Engineer: The target is an antirestriction protein from Gammaproteobacteria: MMNNAAQIETAVTANQIPTTSRINALPRHFGRHMMAVETVVFAYMRELVEAYQGGYWEFYDLSNGGFYMAPTGTQELRVSVSGNYFDGDMSPDAAGIVACLFAYGYLANSTGAAALSRHFHWLRDYALDHPEAGKILAAID

The starting antibody Fv, numbered sequentially along each chain, is: VH: QVQLQESGPGLVKPSQTLSLTCSFSGFSLASENMEAGWIRQPSGKGLEWLAHIYGNDDKYYNPSLKSRLTISKDTSKNQVSLKITSVTAADTAVYFCAHNDWYIPGFQYWGQGTLVTVSS VL: DIQMTQSTSSLSASVGDRVTITCRASQSVLGSLNWYQQKPGKAVKLLIYYASRLQSGVPSRFSGSGSGTDYTLTISSLQQEDFATYFCQQTLSSYPTFGQGTKLEIK

Analyst: All structures and outcomes here are computed predictions, with none confirmed by experiment.

Engineer: Heavy E35, in CDR-H1, lies against target R32 and forms a salt bridge with it. Tell me if E35->Y compromises binding.

Analyst: Yes, predicted binding is severely compromised, and the parent stays. The design has no reliable pose, but tyrosine probably fails by removing the arginine's charge partner while adding bulk.

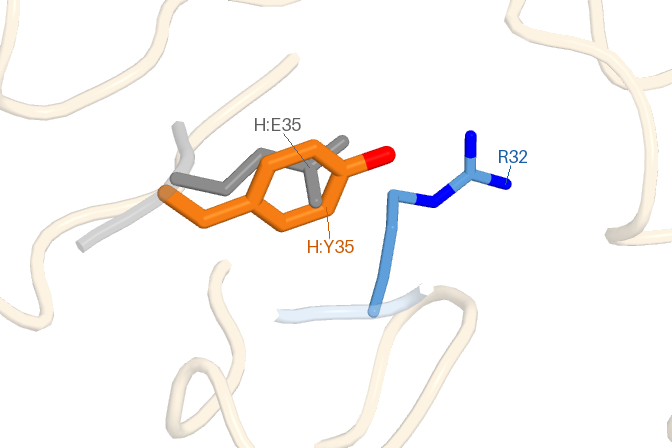
Heavy E35->Y beside target R32, with the old side chain gray, the new one orange and the target blue. Throughout, dashed lines are the polar contacts of just the one model drawn; the text follows the consensus of the predictions, so the two can differ.

Engineer: Light L92, in CDR-L3, touches target T111, and its backbone hydrogen-bonds to target H33. What would you expect L92->F to do to binding?

Analyst: Probably strengthen it, so this becomes the parent. Phenylalanine keeps both contacts and also reaches target A36, L107 and S110, suggesting that the broad ring covers this helical patch better. Nearby, light Y50 picks up target M34.

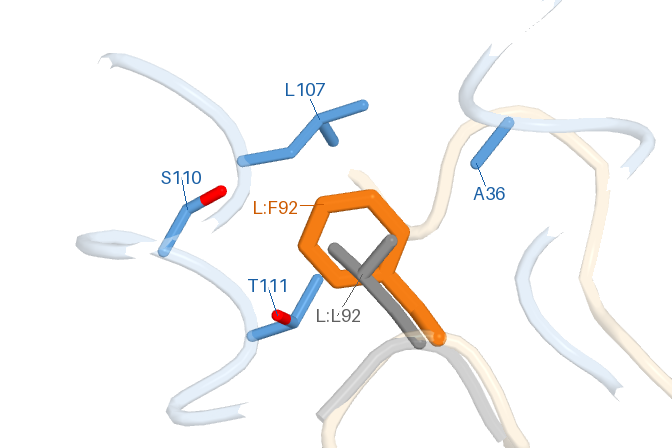
Light L92->F with target A36, L107, S110 and T111.

Engineer: Heavy D58 forms a salt bridge with target R118, while heavy Y103 and P105 rest on target P27 and R32, respectively. With D58->L, Y103->E and P105->G, is the design stronger or weaker than the parent?

Analyst: Much weaker, by prediction, with no dependable pose. Losing a charge pair, an aromatic contact or proline's rigidity could each contribute, and this design cannot separate them.

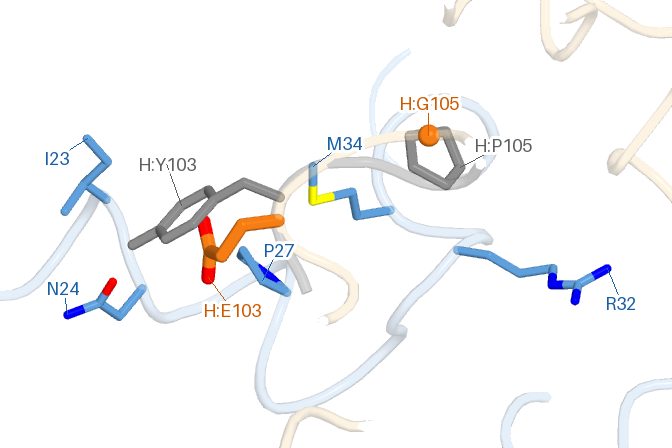
Heavy Y103->E and P105->G laid onto the parent's pose, with target P27, R32 and M34.

Engineer: Light R53 touches target M35, light F92 covers the patch around target L107, and light S93 meets target T111. Do R53->Y, F92->H and S93->H make a better binder?

Analyst: No, a far poorer one is predicted, and its placement is uncertain. A smaller, more polar ring may suit the L107 patch badly, though either other mutation could be responsible.

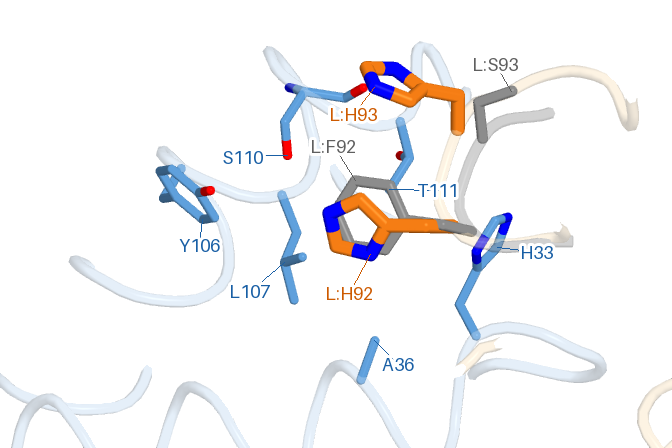
Light F92->H and S93->H laid onto the parent's pose, with target H33, L107, S110 and T111.

Engineer: Heavy Y60 touches target A113 and hydrogen-bonds to the backbone of target A114. Light S94 bonds to the target backbone at T111 and A113, while light S32 has no steady contact. Tell me if heavy Y60->I with light S32->G and S94->G compromises binding.

Analyst: Yes, modelled binding falls sharply, leaving no trustworthy pose. The design removes hydroxyls that grip the target's backbone, and two glycines may also loosen the binder's loops.

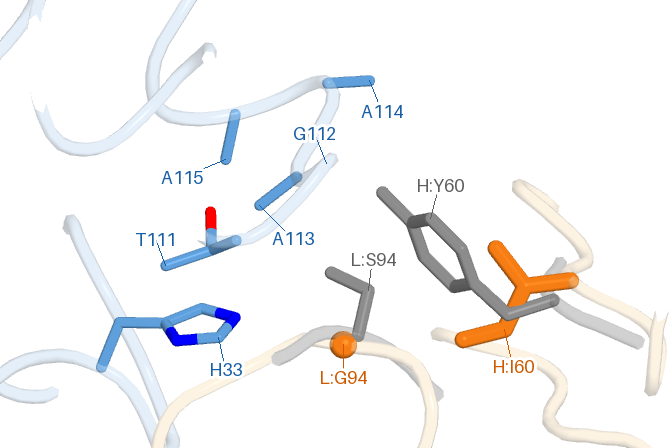
Light S94->G and heavy Y60->I laid onto the parent's pose, with target T111, G112, A113 and A114.

Engineer: Light T91, in CDR-L3, sits against target R32. What would you expect from T91->S, if anything?

Analyst: Probably nothing, and the parent stays. Serine only grazes target R32 and H33, so threonine's extra methyl seems to contribute little.

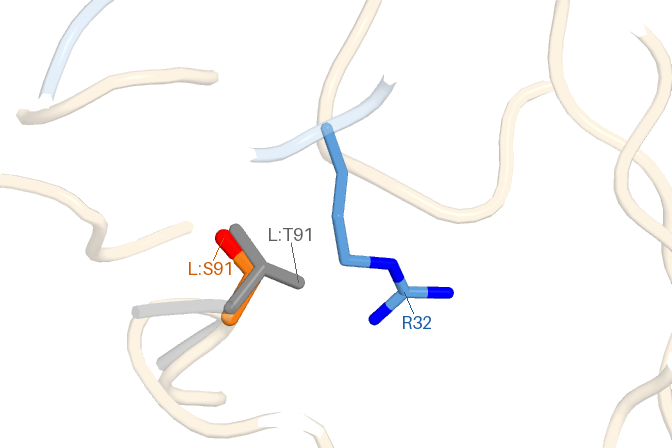
Light T91->S beside target R32.

Engineer: Heavy D58, in CDR-H2, pairs with target R118. Which describes D58->S alone, a stronger binder or a weaker one?

Analyst: A much weaker one in the prediction, with no reliable pose. Serine is polar but uncharged, which suggests that the salt bridge itself matters. Its loss could also have hurt the earlier design carrying heavy D58->L.

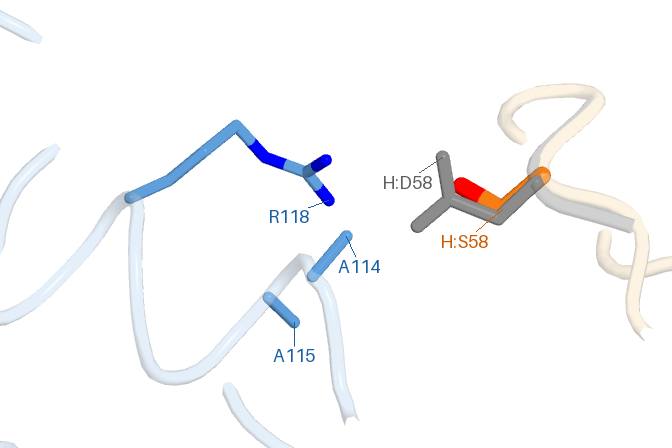
Heavy D58->S laid onto the parent's pose, with target A114, A115 and R118.

Engineer: Heavy Y54 hydrogen-bonds to target R32, which light P96 just brushes. Light Y50 bonds to that arginine's backbone and touches target M34 and M35. Is the design with heavy Y54->G, light Y50->F and light P96->F a better binder?

Analyst: Yes, it is predicted to be far better and becomes the parent. Both phenylalanines lie against target R32, light F50 keeps the methionines, and heavy G54 makes no steady contact. Heavy W102 gains a backbone bond to target R32, although light F92 and S94 each lose a hydrogen bond. Aromatic packing around the arginine may explain the gain, but no single mutation can take the credit.

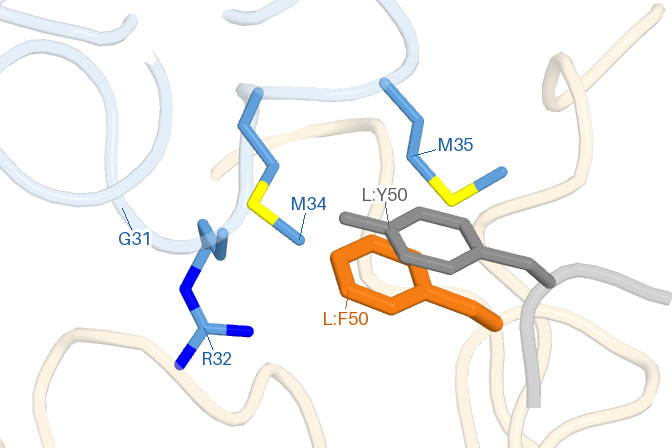
Light Y50->F with target G31, R32, M34 and M35.

Engineer: Light F92 contacts target A36, L107, S110 and T111. Tell me if F92->Y compromises binding.

Analyst: No, predicted binding is about the same, and the parent keeps phenylalanine. Tyrosine gains a hydrogen bond to target S110 and loses contact with target A36, apparently an even trade.

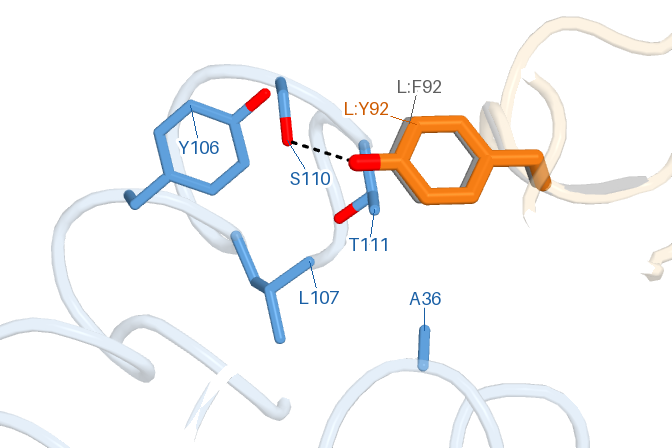
Light F92->Y with target A36, L107, S110 and T111.

Engineer: Light S32, in CDR-L1, now grazes target R32. What would you expect S32->Y to do to binding?

Analyst: Probably strengthen it, and the mutation is carried forward. Tyrosine lies against target R32, H33 and A36 and hydrogen-bonds to the backbones of R32 and A36. It seems to span a gap that serine cannot. CDR-H3 contacts shift too, with heavy W102 losing its backbone bond to target R32 and heavy Y103 reaching target M34.

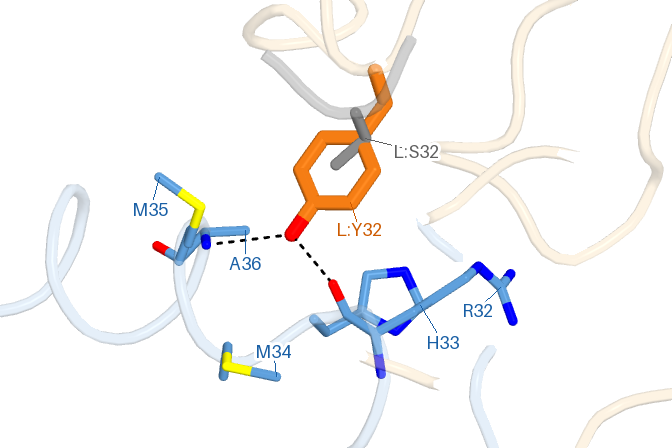
Light S32->Y with target R32, H33 and A36.

Engineer: Given those bonds and ring contacts, does light Y32->I make a stronger binder or a weaker one?

Analyst: A weaker one, as computed, so tyrosine stays. Isoleucine touches only target A36. Hydrophobic bulk alone appears insufficient, since a short, branched side chain has neither the reach nor the hydroxyl for those backbone bonds.

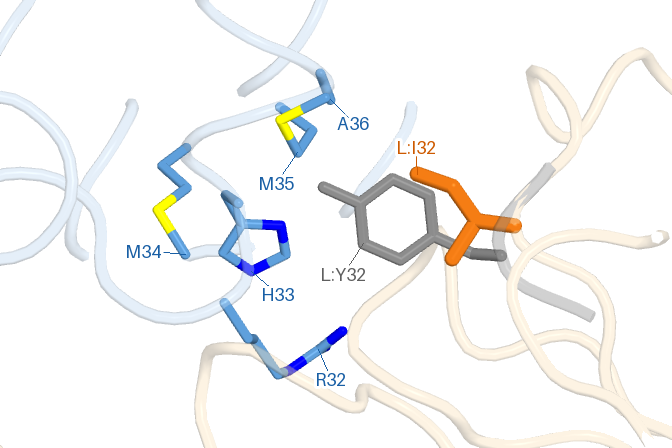
Light Y32->I with target R32, H33 and A36.

Engineer: Heavy H52 skims target R32, and heavy Y103 rests on target P27 and M34. Light S93 touches target T111 and bonds through its backbone to target R32. Do heavy H52->W, heavy Y103->Q and light S93->Q improve on the parent?

Analyst: No, the predicted binding is poorer. Tryptophan still only skims target R32, heavy Q103 has no steady contact, and light Q93 merely brushes target S110 and T111. The design seems to give up packing without replacing it.

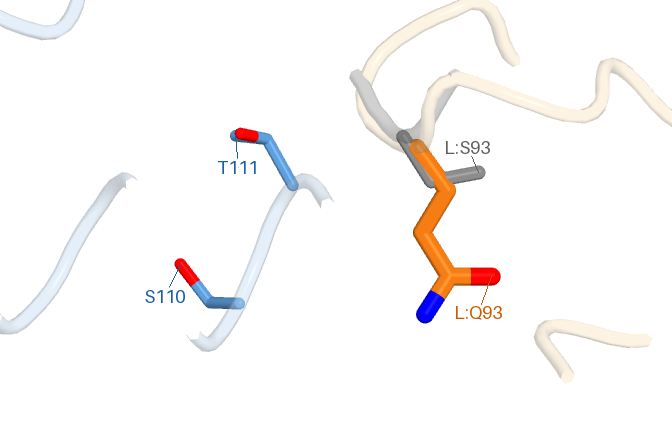
Light S93->Q with target S110 and T111.

Engineer: Heavy Y60 holds target A113 and A114, light Y32 engages target R32, H33 and A36, and light S93 meets target R32 and T111. Tell me if Y60->N, Y32->L and S93->G together compromise binding.

Analyst: Yes, a large loss is predicted. Heavy N60 has no stable contact, light L32 touches target R32 and H33 without the hydrogen bonds, and light G93 hardly reaches its partners. Stripping two tyrosines of both ring and hydroxyl is a plausible cause, though the glycine may share the blame.

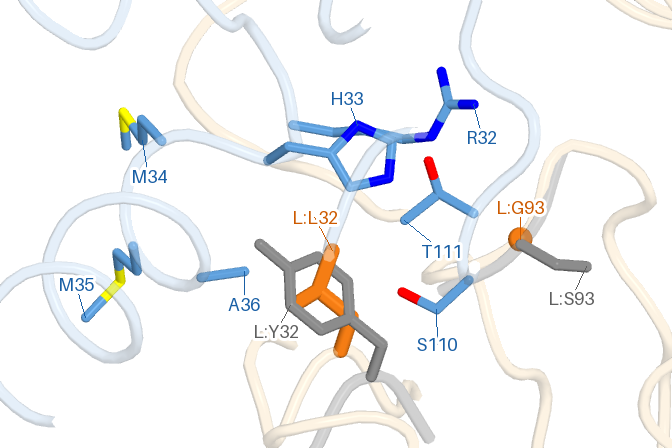
Light Y32->L and S93->G with target R32, H33, A36 and T111.

Engineer: Light F50, in CDR-L2, rests on target M35. What would you expect from restoring tyrosine with F50->Y?

Analyst: Probably no change in binding, so phenylalanine stays. Either ring meets the methionine, and the hydroxyl looks dispensable. This hints that the earlier large gain owes more to heavy Y54->G or light P96->F, although the parent has since changed.

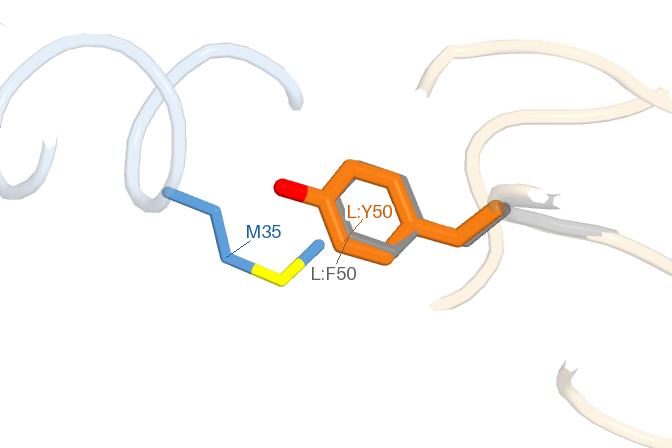
Light F50->Y beside target M35.

Engineer: Light F96, in CDR-L3, lies against target R32. Is the F96->H design stronger or weaker than the parent?

Analyst: Neither; it is predicted to bind equivalently, and the parent stays. Histidine only grazes the arginine. Light F92 and S93 lose backbone hydrogen bonds while heavy W102 gains one, and these contacts don't clearly explain the tie.

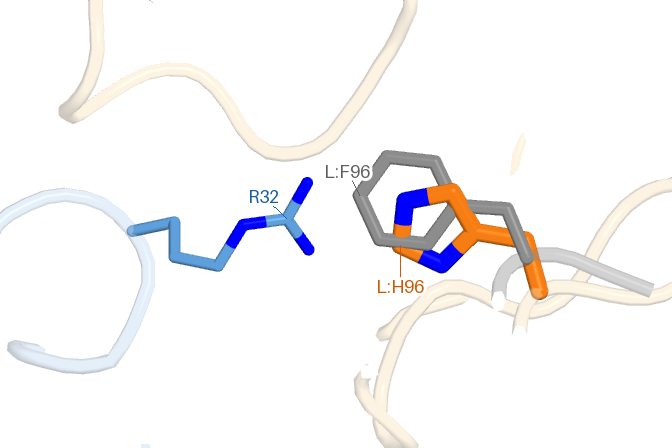
Light F96->H beside target R32.

Engineer: Heavy N56 just reaches target R118, heavy Y103 covers target P27 and M34, and light F96 meets target R32. Do heavy N56->Y, heavy Y103->V and light F96->Y make a better binder?

Analyst: Yes, the prediction is better, and all three are kept. Heavy Y56 lies against target R118 and W122, heavy V103 touches target P27 and G31, and light Y96 adds a hydrogen bond to its packing against target R32. Heavy W102 also regains its backbone bond to that arginine. The wider aromatic contact and added bonds probably help, but their shares are unknown.

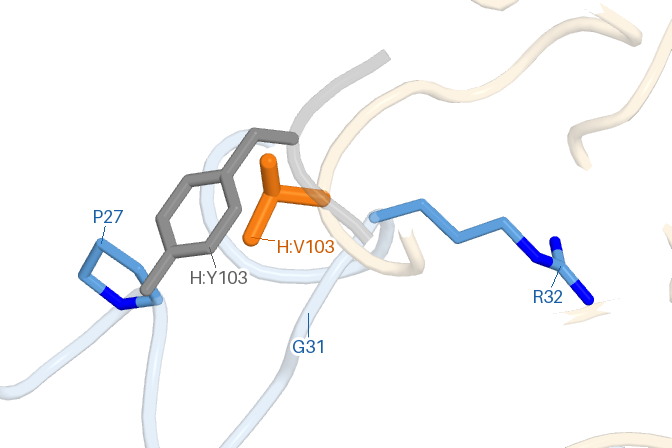
Heavy Y103->V with target P27, G31 and R32, the old binder laid onto the new pose.

Engineer: Which design ranks highest overall?

Analyst: That one, with a confidently modelled interface and far better predicted binding than the start. It carries heavy Y54->G, N56->Y and Y103->V, plus light S32->Y, Y50->F, L92->F and P96->Y: VH: QVQLQESGPGLVKPSQTLSLTCSFSGFSLASENMEAGWIRQPSGKGLEWLAHIGGYDDKYYNPSLKSRLTISKDTSKNQVSLKITSVTAADTAVYFCAHNDWVIPGFQYWGQGTLVTVSS VL: DIQMTQSTSSLSASVGDRVTITCRASQSVLGYLNWYQQKPGKAVKLLIYFASRLQSGVPSRFSGSGSGTDYTLTISSLQQEDFATYFCQQTFSSYYTFGQGTKLEIK

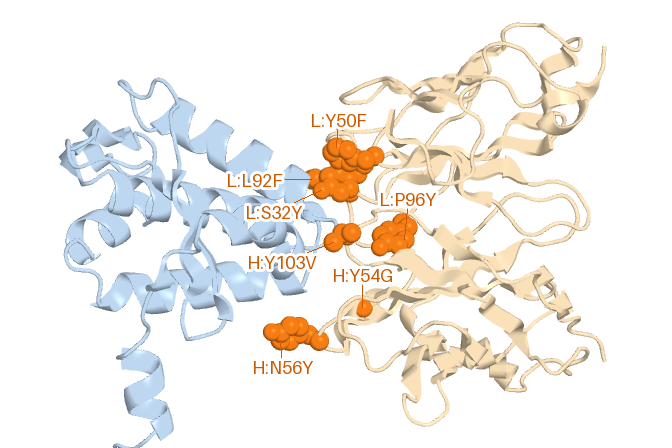
The final complex, with the target pale blue, the binder pale orange and side chains that differ from the start as orange spheres.

Engineer: What does this target want from a binder?

Analyst: The predictions favor acidic partners for two target arginines, heavy E35 for R32 and heavy D58 for R118, with aromatic rings nearby. They favor tyrosine at light 32 to reach the target's backbone, and phenylalanine or tyrosine at light 92 for the patch around target L107. Either ring serves at light 50 against target M35.

Tyrosines at heavy 56 and light 96, glycine at heavy 54 and valine at heavy 103 are favored only as parts of combinations. The case for keeping the hydroxyls of heavy Y60 and light S94, which bond to the target's backbone at A114 and T111, also rests on grouped mutations. Heavy W102 covers target R28 through G31, though no design varies it.

The predictions argue against removing either acid or putting an aliphatic residue at light 32, and more tentatively against trading contacting rings for smaller polar side chains or placing glycine at light 93, light 94 or heavy 105.